The target was a PepSY domain-containing protein from Alphaproteobacteria.

Target sequence: MRNVLIAAAALGLLATPTMVQAQDPVTEEQAISIAERHGMVRLKDVDREDYGWEVEGWTADGREIEVEINHDGTVREIDIDDD

Starting antibody Fv, numbered sequentially along each chain: VH: QVQLQQSGPGLVKPSGTLSLTCAVSGASISSGSAYSWVRQSPGRGLEWIGGILSSGNTYYSPSLKSRVTMSVDQPKNQFSLHLTSVTAADTAVYYCARYEGLDEYWGQGTLVTVSS VL: DIQLTQSPSSLSVSVGDRVTITCRASQAINNLLAWYQQKPGKAPKLLLYAADILQSGVPSRFSGSGSGTDFTLTISSLQPEDFATYYCQHGVLRSFFGGGTKVEIK

Here is the predicted structure of the unmutated complex.
């Protein structure tokens, strides 16, 4: 195994910009799936927003949940009613 | 008490349009609830046709999308299903449903037969 | 698309028997699995949601378990009114149903 090839590959990976987007913005269906992973079991609505998606529904114990999802799939905010 | 009452013809000719209506009583259709149509046949079991979210946005099964429309008639407190270009494969019992949080309300079912 | 495979497709049982029905998802769905009961000529009725939570008004002899891909509905002691077809279901927008399990009298 040659050390030059290993070092070049490692440096190339470290030099890769993290700001380059490799995929399209998340779809409506993907946003719903993300909300499901955060405890939503029943869907009320899904709205397109400038930042991405707002998904509204209910948790298993009957509380309303709102999940805001950015275009890159990261969660912007989760709000679950205490009451 | 919320109830869903279905209506529409039970016999449709091939290549025709299947049209069903679901009347909601005991609640306003414009309140933040969701709706769906589901059908059932011996060969395919239970099959989701489409849904309407509380915003009024409609979503259809990919296999039926080219032939299906759903609509809401707020003054009549009803929602409807239209399926065009029907064949014998569309013979089924059709159900409407309303979702309020974790609660579900279903219509009584309508047998629609596609036959000459 | 997610496929739900139920087994058995039917079973013949007696009042008082313990009944177990399984549902397998083609990919992981966490606990997002519902069970429905349907009697002839009637609409489906929700029994359980989120794998193991009973809907209001459902008798405690019904129970559910599982997560990921493998799920079970159990009736601890079958009653005469429990002869029906049972379906598993997944999805909050697009809905996917199992093929059903018919529970009939022996």
């Amino acid at each position: 195994m040659r050390n030059v090839l290993i070092a070049a590959a490692a440096l190339g990976l470290l030099a890769t910009p993290t700001m380059v987007q490799a995929q399209d913005p998340v779809t409506e269906e993907q946003a719903i799936s993300i909300a499901e992973r955060h405890g939503m079991v029943r869907l009320k609505d899904v709205d397109r927003e400038d930042y991405g998606w707002e998904v509204e529904g209910w948790t298993a114990d009957g509380r309303e949940i709102e999940v805001e999802i950015n275009h890159d799939g990261t969660v912007r905010e989760i709000d679950i009613d205490d009451d | 008490q919320v109830q869903l009452q279905q209506s529409g013809p039970g016999l449709v000719k091939p290549s025709g349009t299947l049209s069903l209506t679901c009347a909601v009583s005991g609640a306003s259709i414009s309140s933040g609830s969701a709706y769906s149509w589901v059908r059932q046949s011996p060969g395919r079991g239970l099959e989701w046709i489409g849904g309407i979210l509380s915003s009024g946005n409609t979503y259809y099964s990919p296999s039926l999308k080219s032939r299906v429309t759903m609509s809401v008639d707020q003054p009549k407190n009803q929602f409807s299903l239209h399926l065009t270009s029907v064949t014998a494969a569309d013979t089924a019992v059709y159900y409407c449903a309303r979702y309020e949080g974790l609660d579900e309300y279903w219509g009584q079912g309508t047998l629609v037969t596609v036959s000459s | 698309d997610i496929q739900l495979t139920q087994s058995p497709s039917s079973l013949s049982v007696s009042v008082g028997d313990r009944v177990t029905i399984t549902c397998r998802a083609s990919q992981a769905i966490n606990n997002l699995l519902a069970w429905y009961q349907q009697k002839p000529g009637k609409a489906p009725k929700l029994l359980l949601y989120a794998a193991d939570i009973l809907q209001s008004g459902v008798p405690s002899r019904f129970s559910g378990s599982g997560s990921g891909t493998d799920f079970t509905l159990t009736i601890s002691s079958l009653q005469p009114e429990d002869f029906a077809t049972y379906y598993c279901q997944h999805g909050v927008l697009r809905s996917f149903f199992g093929g059903g399990t018919k529970v009939e009298i022996k």

All structures were computer models, and effects on binding were predicted from them rather than measured.

## Variant 1

The first variant carried VH S55Y/Y59L/L102I. In the starting design, VH Ser55 hydrogen-bonded to target Asp45, VH Tyr59 packed against and hydrogen-bonded to target Glu28, and VH Leu102 rested on target Gly62. Predicted binding was much weaker, and the start remained the working design. No reliable bound structure emerged, so the loss could not be traced to any one mutation.

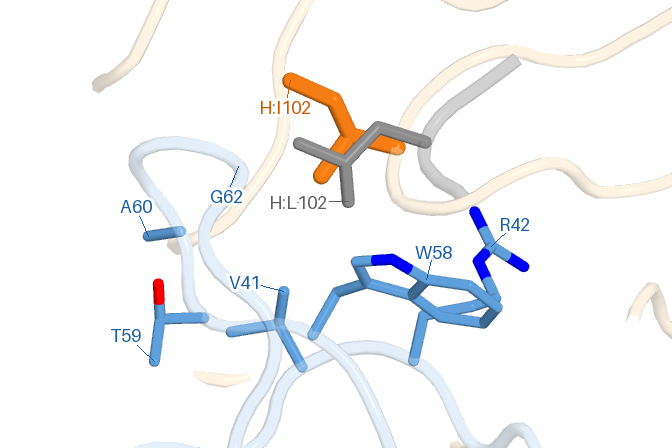
VH L102I near target Arg42, Trp58 and Gly62, with the old side chain gray, the new one orange and target residues blue. In every panel, a dashed line is a polar contact in that particular model; the discussion ignores those that don't recur across predictions.

## Variant 2

VH N57Y/Y59N exchanged two CDR-H2 side chains. VH Asn57 had only grazed target Val46, while VH Tyr59 lay against target Glu28. The exchange was predicted to destabilize the complex severely, and the modelled placement was uncertain. Asparagine can hydrogen-bond but lacks tyrosine's reach and flat surface, which a ring two positions away may not replace.

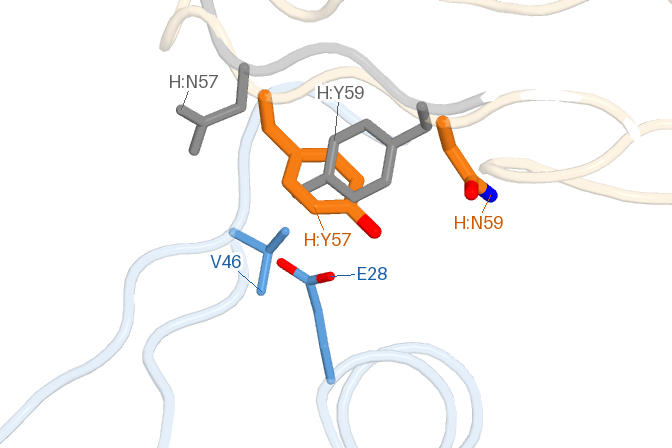
VH N57Y/Y59N laid onto the earlier design's pose, with target Glu28 and Val46.

## Variant 3

VH E104R was combined with VL I53F/L93Q. VH Glu104 had formed a salt bridge with target Arg42, VL Ile53 had brushed target Ala60, and VL Leu93 had packed on target Ile32 and Leu43. Predicted binding became far weaker. VL Phe53 packed on target Ala60, and VL Gln93 added a hydrogen bond to target Glu28. However, VH Arg104 put a positive charge beside target Arg42, which also lost its bond to the VH Gly101 backbone. Trading a salt bridge for repulsion probably contributed.

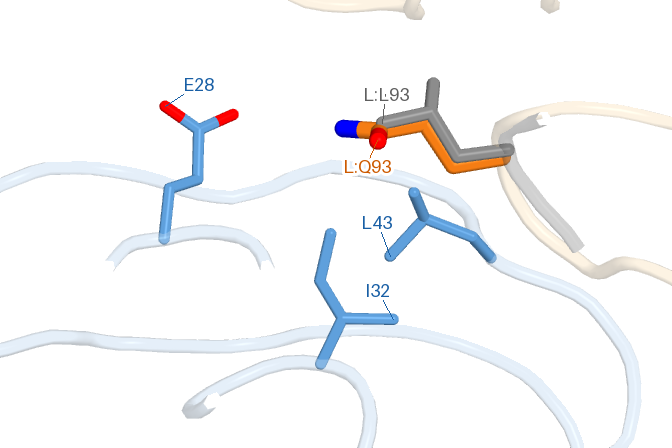
VL L93Q with target Glu28, Ile32 and Leu43.

## Variant 4

VH L102W and VL R94Y replaced a leucine resting on target Gly62 and an arginine salt-bridged to target Glu29. The pair was predicted to destabilize the complex greatly. VH Trp102 packed on target Val41 and Arg42 and hydrogen-bonded to the target Thr59 backbone, but VH Glu104 stopped packing on that arginine. VL Tyr94 scarcely reached target Glu29, and the lost charge pair may have outweighed the new packing.

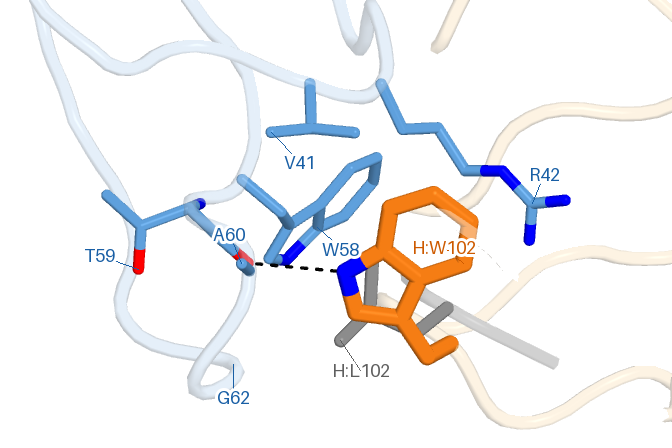
VH L102W with target Val41, Arg42 and Thr59.

## Variant 5

In VH Y59L/G101F, the mutations fell on the tyrosine contacting target Glu28 and the CDR-H3 glycine whose backbone bonded to target Arg42. Predicted binding was much weaker, with no dependable binding geometry. A phenyl ring may have crowded the space left by glycine, although the leucine had also appeared in variant 1 and could share the blame.

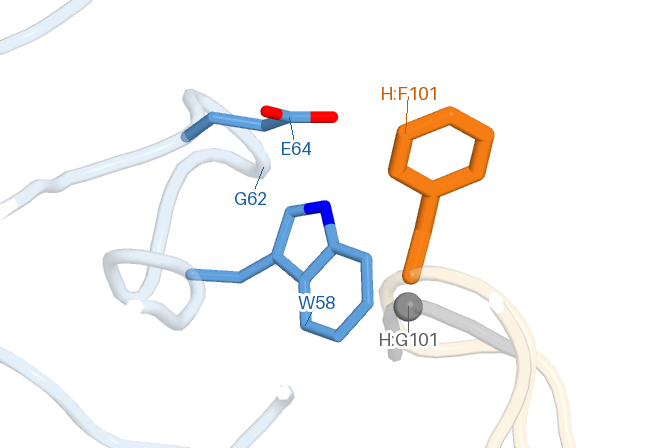
VH G101F with target Trp58, Gly62 and Glu64.

## Variant 6

VH S54Y/L102D altered a serine that hydrogen-bonded to the target Lys44 backbone and the leucine over target Gly62. A large destabilization was predicted, and the Fv could not be placed with confidence. Tyrosine may have been too bulky for a close backbone approach, and aspartate is costly to bury where leucine had packed.

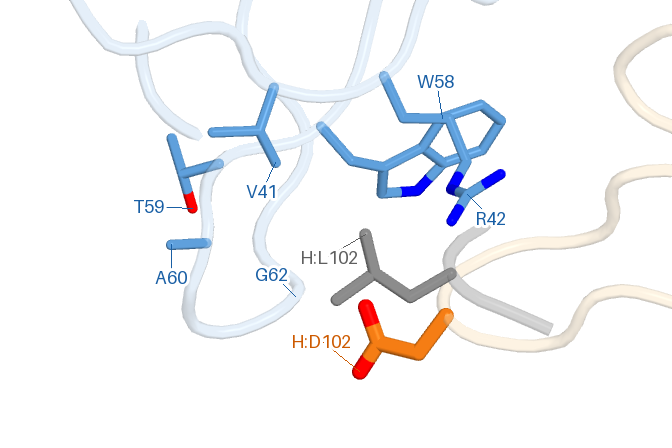
VH L102D with target Arg42, Trp58 and Gly62.

## Variant 7

This variant joined VH L53Q/Y59H with VL V92P. VH Leu53 had packed on target Leu43 and Asp45, VH Tyr59 on target Glu28, and VL Val92 on target Glu36 and Leu43. Predicted binding was again much weaker. VH Gln53 kept its packing and added a bond to the target Val46 backbone, and VH His59 preserved the tyrosine's contacts. VL Pro92 left target Leu43 for Val41 and Arg42 while still touching Glu36. These contacts did not readily explain the loss, though proline may have constrained CDR-L3.

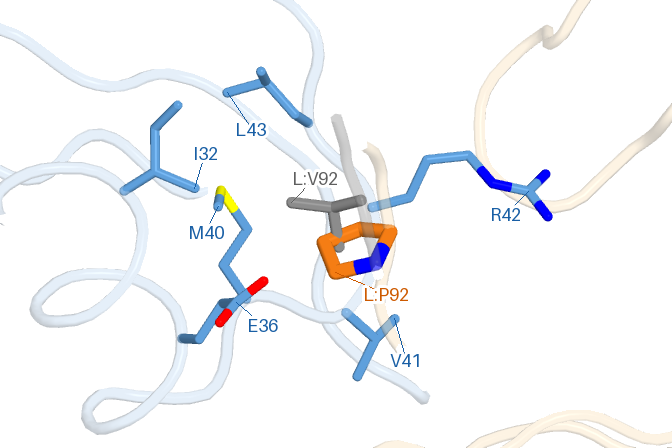
VL V92P with target Glu36, Val41, Arg42 and Leu43.

## Variant 8

VH G101Q/L102T changed the adjacent CDR-H3 residues that met target Arg42 and Gly62. The mutations were predicted to destabilize the complex. VH Gln101 packed on target Trp58, and the backbone bond to target Arg42 passed to VH Asp103. VH Thr102 made only glancing contacts, suggesting that it was too short to substitute for leucine.

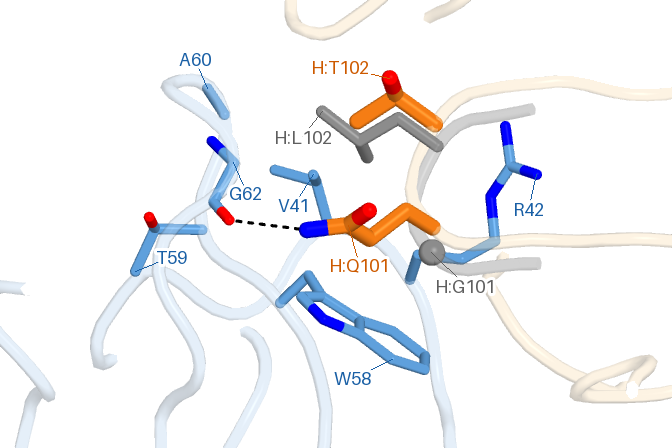
VH G101Q/L102T with target Arg42, Trp58 and Gly62.

## Variant 9

VH G101W/E104W replaced two partners of target Arg42, one bound through its backbone and the other through a salt bridge. Predicted binding was far weaker, and no credible complex was obtained. The tryptophans removed a complementary charge and probably added more bulk than this site could hold.

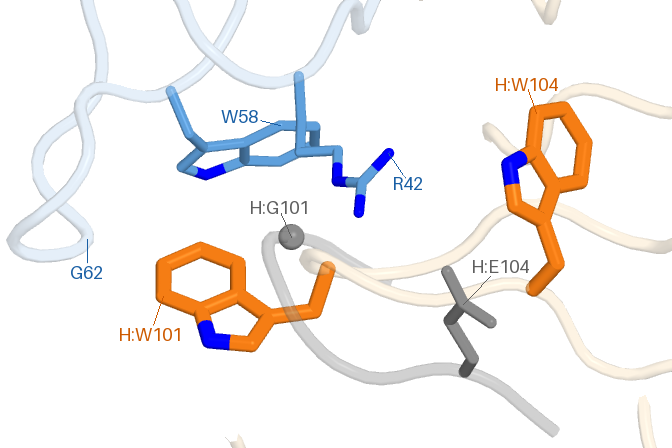
VH G101W/E104W with target Arg42, Trp58 and Gly62.

## Variant 10

With VH G101N/L102V, the residues contacting target Arg42 and Gly62 were varied again. The result was a large predicted destabilization. VH Asn101 kept the backbone bond and packed on target Trp58, but VH Val102 merely skimmed target Arg42. VH Ser54 also lost its backbone pairing with target Lys44. As with threonine, a short, branched side chain seemed a poor replacement for leucine.

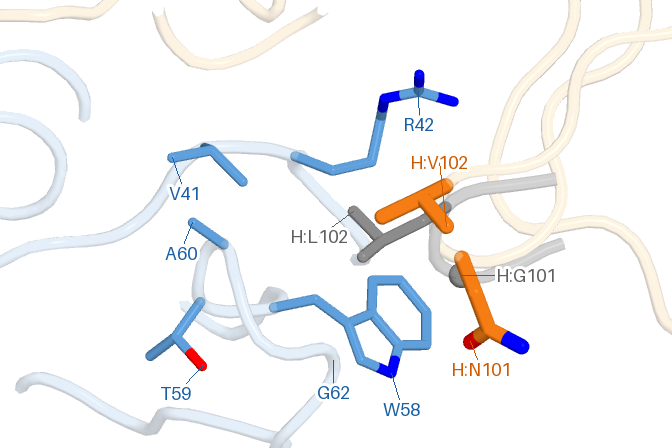
VH G101N/L102V with target Arg42, Trp58 and Gly62.

## Variant 11

VH S55R/G101W was paired with VL N30E. VH Ser55 had bonded to target Asp45 and VH Gly101 to target Arg42, while VL Asn30 lay at the fringe of target Arg37. Predicted binding was much weaker, and the model gave no trustworthy arrangement. Both new charges were opposite to those of their target neighbors, but any benefit may have been overwhelmed by another large ring at VH position 101.

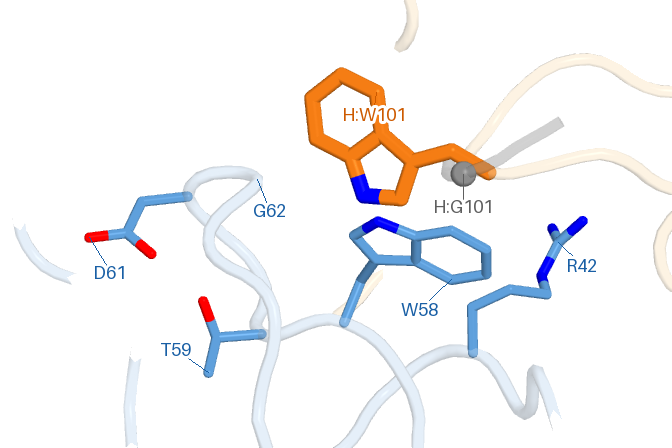
VH G101W with target Arg42, Trp58 and Gly62.

## Variant 12

VH G101S and VL L93F changed the glycine bonded to target Arg42 and the leucine packed on target Ile32 and Leu43. Predicted binding was stronger, and both mutations entered the working design. VH Ser101 kept the backbone bond and packed on target Trp58, as did VH Ser33 and Leu102. VL Phe93 packed on target Leu43. In CDR-H2, VH Asn57 gained a bond to the target Val46 backbone, while VH Ser54 lost its bonds to target Lys44. Serine was apparently small enough to fit, and phenylalanine may have suited the hydrophobic surface, but their effects were not separated.

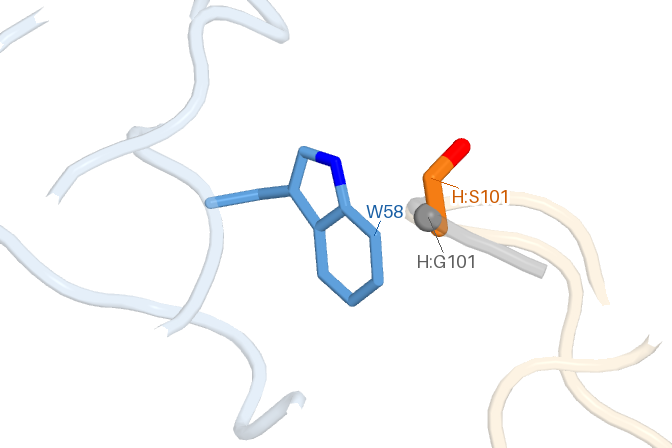
VH G101S with target Trp58.

## Variant 13

VH Y99K/S101G and VL V92S were made on this new background. VH Tyr99 had barely reached target Arg42, and VH Ser101 had contacted target Arg42 and Trp58. VL Val92 had packed on target Glu36 and Met40 through Leu43, pairing backbones with the last. The mutations were predicted to stabilize the complex, and all three were carried forward.

VL Ser92 retained the backbone pairing and hydrogen-bonded to target Glu36 through both its backbone and its hydroxyl, which valine lacks. The restored VH Gly101 kept its bond to target Arg42, VH Asp103 added another, and VH Ser54 regained a bond to target Lys44. VH Lys99 packed on target Arg42 despite their like charges. The added hydrogen bonds plausibly accounted for the gain, though no mutation was tested alone.

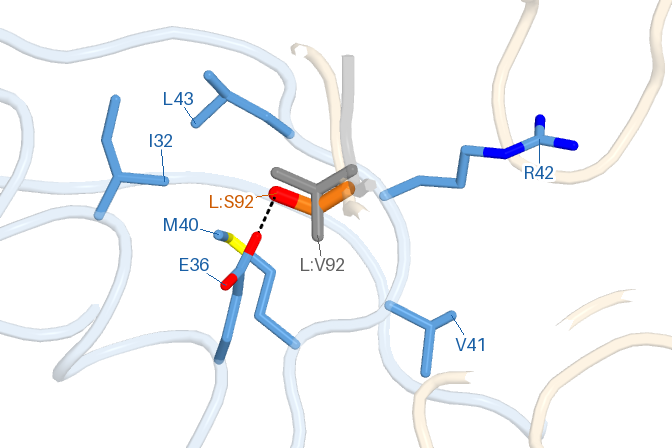
VL V92S with target Glu36, Arg42 and Leu43.

## Variant 14

VH G101W accompanied VL G91V/S92V. VH Gly101 had bonded to target Arg42, VL Gly91 had lightly touched target Glu36 and Val41, and VL Ser92 had bonded to target Glu36 and Leu43. The set was predicted to destabilize the complex severely, leaving the binding mode unresolved. Valine had been accommodated earlier at VL position 92, so crowding at the two former glycines was the likelier cause.

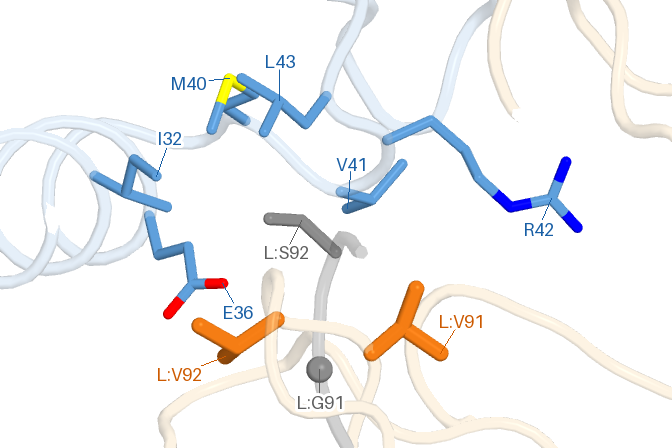
VL G91V/S92V laid onto the earlier design's pose, with target Glu36, Val41 and Leu43.

## Variant 15

VH S55A/K99R was tested with VL L32F. VH Ser55 had hydrogen-bonded to target Asp45, VH Lys99 had packed on target Arg42, and VL Leu32 had covered target Glu36 and Val41. Predicted binding was weaker. VH Ala55 could bond to target Asp45 only through its backbone, while VH Arg99 and VL Phe32 kept their predecessors' partners. The missing hydroxyl may have mattered, but VH Ser54 gained a bond to the same aspartate, leaving the cause unclear.

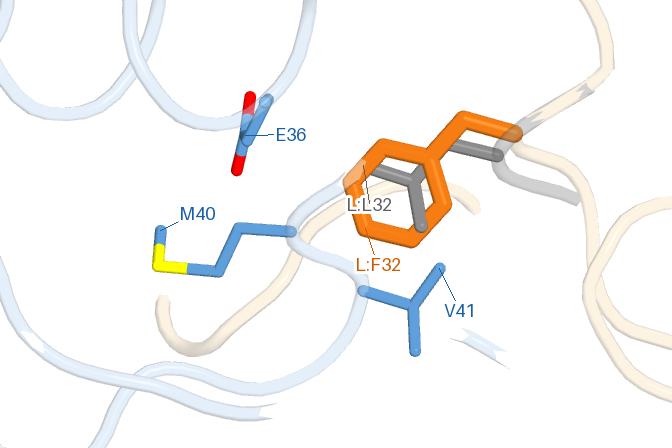
VL L32F with target Glu36, Met40 and Val41.

## Variant 16

VH S55N/Y59F removed the hydroxyls that bonded to target Asp45 and Glu28. Predicted binding was essentially unchanged, and the working design was retained. VH Asn55 packed on target Asp45 and hydrogen-bonded to target Asp47, while VH Ser54 lost its bond to target Lys44. VH Phe59 packed on target Glu28, Ile32 and Val46. The ring thus seemed more important than its hydroxyl, with broader packing perhaps offsetting the lost bond.

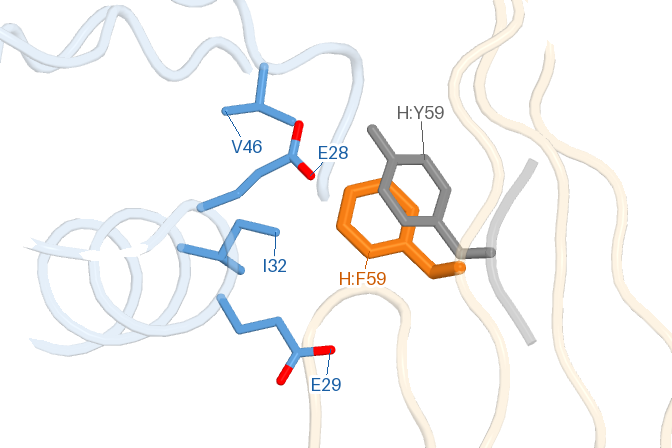
VH Y59F with target Glu28, Ile32 and Val46.

## Variant 17

In VL L32N/Y49L/S92L, all three mutations lay on one chain. VL Leu32 had packed on target Glu36 and Val41, framework VL Tyr49 had packed on target Ala60 and bonded to its backbone, and VL Ser92 had bonded to target Glu36 and Leu43. The combination was predicted to destabilize the complex. VL Asn32 gained a bond to target Glu36 but left Val41, and VL Leu49 packed on target Arg42 instead of Ala60. VL Leu92 packed on target Ile32, Glu36, Met40 and Val41 without hydrogen bonding. The new packing probably did not repay the lost bonds.

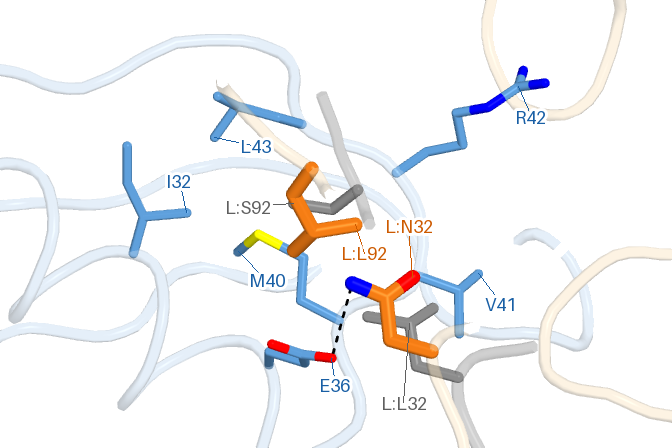
VL L32N/S92L with target Ile32, Glu36, Met40 and Val41.

## Final design

Variant 13 was the best overall, with a confidently modelled interface and stronger predicted binding than the start, from which it differed by VH Y99K and VL V92S/L93F.

Final sequence: VH: QVQLQQSGPGLVKPSGTLSLTCAVSGASISSGSAYSWVRQSPGRGLEWIGGILSSGNTYYSPSLKSRVTMSVDQPKNQFSLHLTSVTAADTAVYYCARKEGLDEYWGQGTLVTVSS VL: DIQLTQSPSSLSVSVGDRVTITCRASQAINNLLAWYQQKPGKAPKLLLYAADILQSGVPSRFSGSGSGTDFTLTISSLQPEDFATYYCQHGSFRSFFGGGTKVEIK

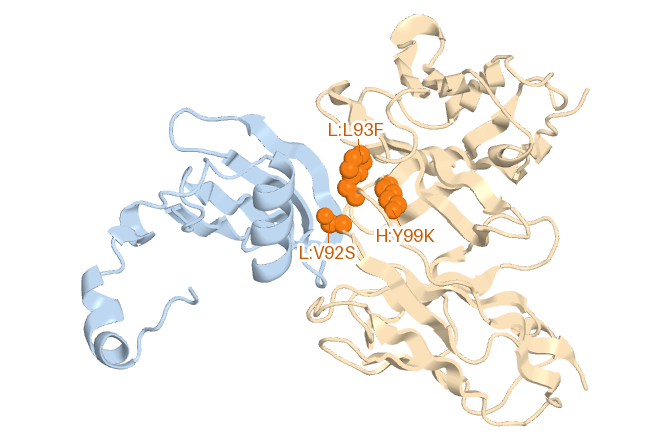
The whole final complex, with the target pale blue, the binder pale orange and side chains differing from the start as orange spheres.

## What the predictions favored

Because mutations always came in groups, preferences at single positions remained inferences. The interface centered on the target strand from Val41 to Val46, especially Arg42. The predictions favored meeting this arginine with an acidic side chain at VH 104 and backbone hydrogen bonds from CDR-H3, although a nearby lysine at VH 99 was tolerated. They also favored glycine or serine at VH 101 and leucine at VH 102. Further along the strand, target Leu43 suited hydrophobic partners at VH 53 and VL 93, while target Lys44 and Asp45 suited small polar residues at VH 54 and 55.

On the target's helical surface, the predictions favored serine at VL 92 against Glu36, arginine at VL 94 against Glu29, and tyrosine or phenylalanine at VH 59 against Glu28. The better designs also kept VL Leu32 on target Val41 and VL Tyr49 on target Ala60.

The changes to avoid, by these predictions, were large rings at VH 101, replacement of VH Leu102, loss of either salt bridge, and proline or leucine in place of a small residue at VL 92.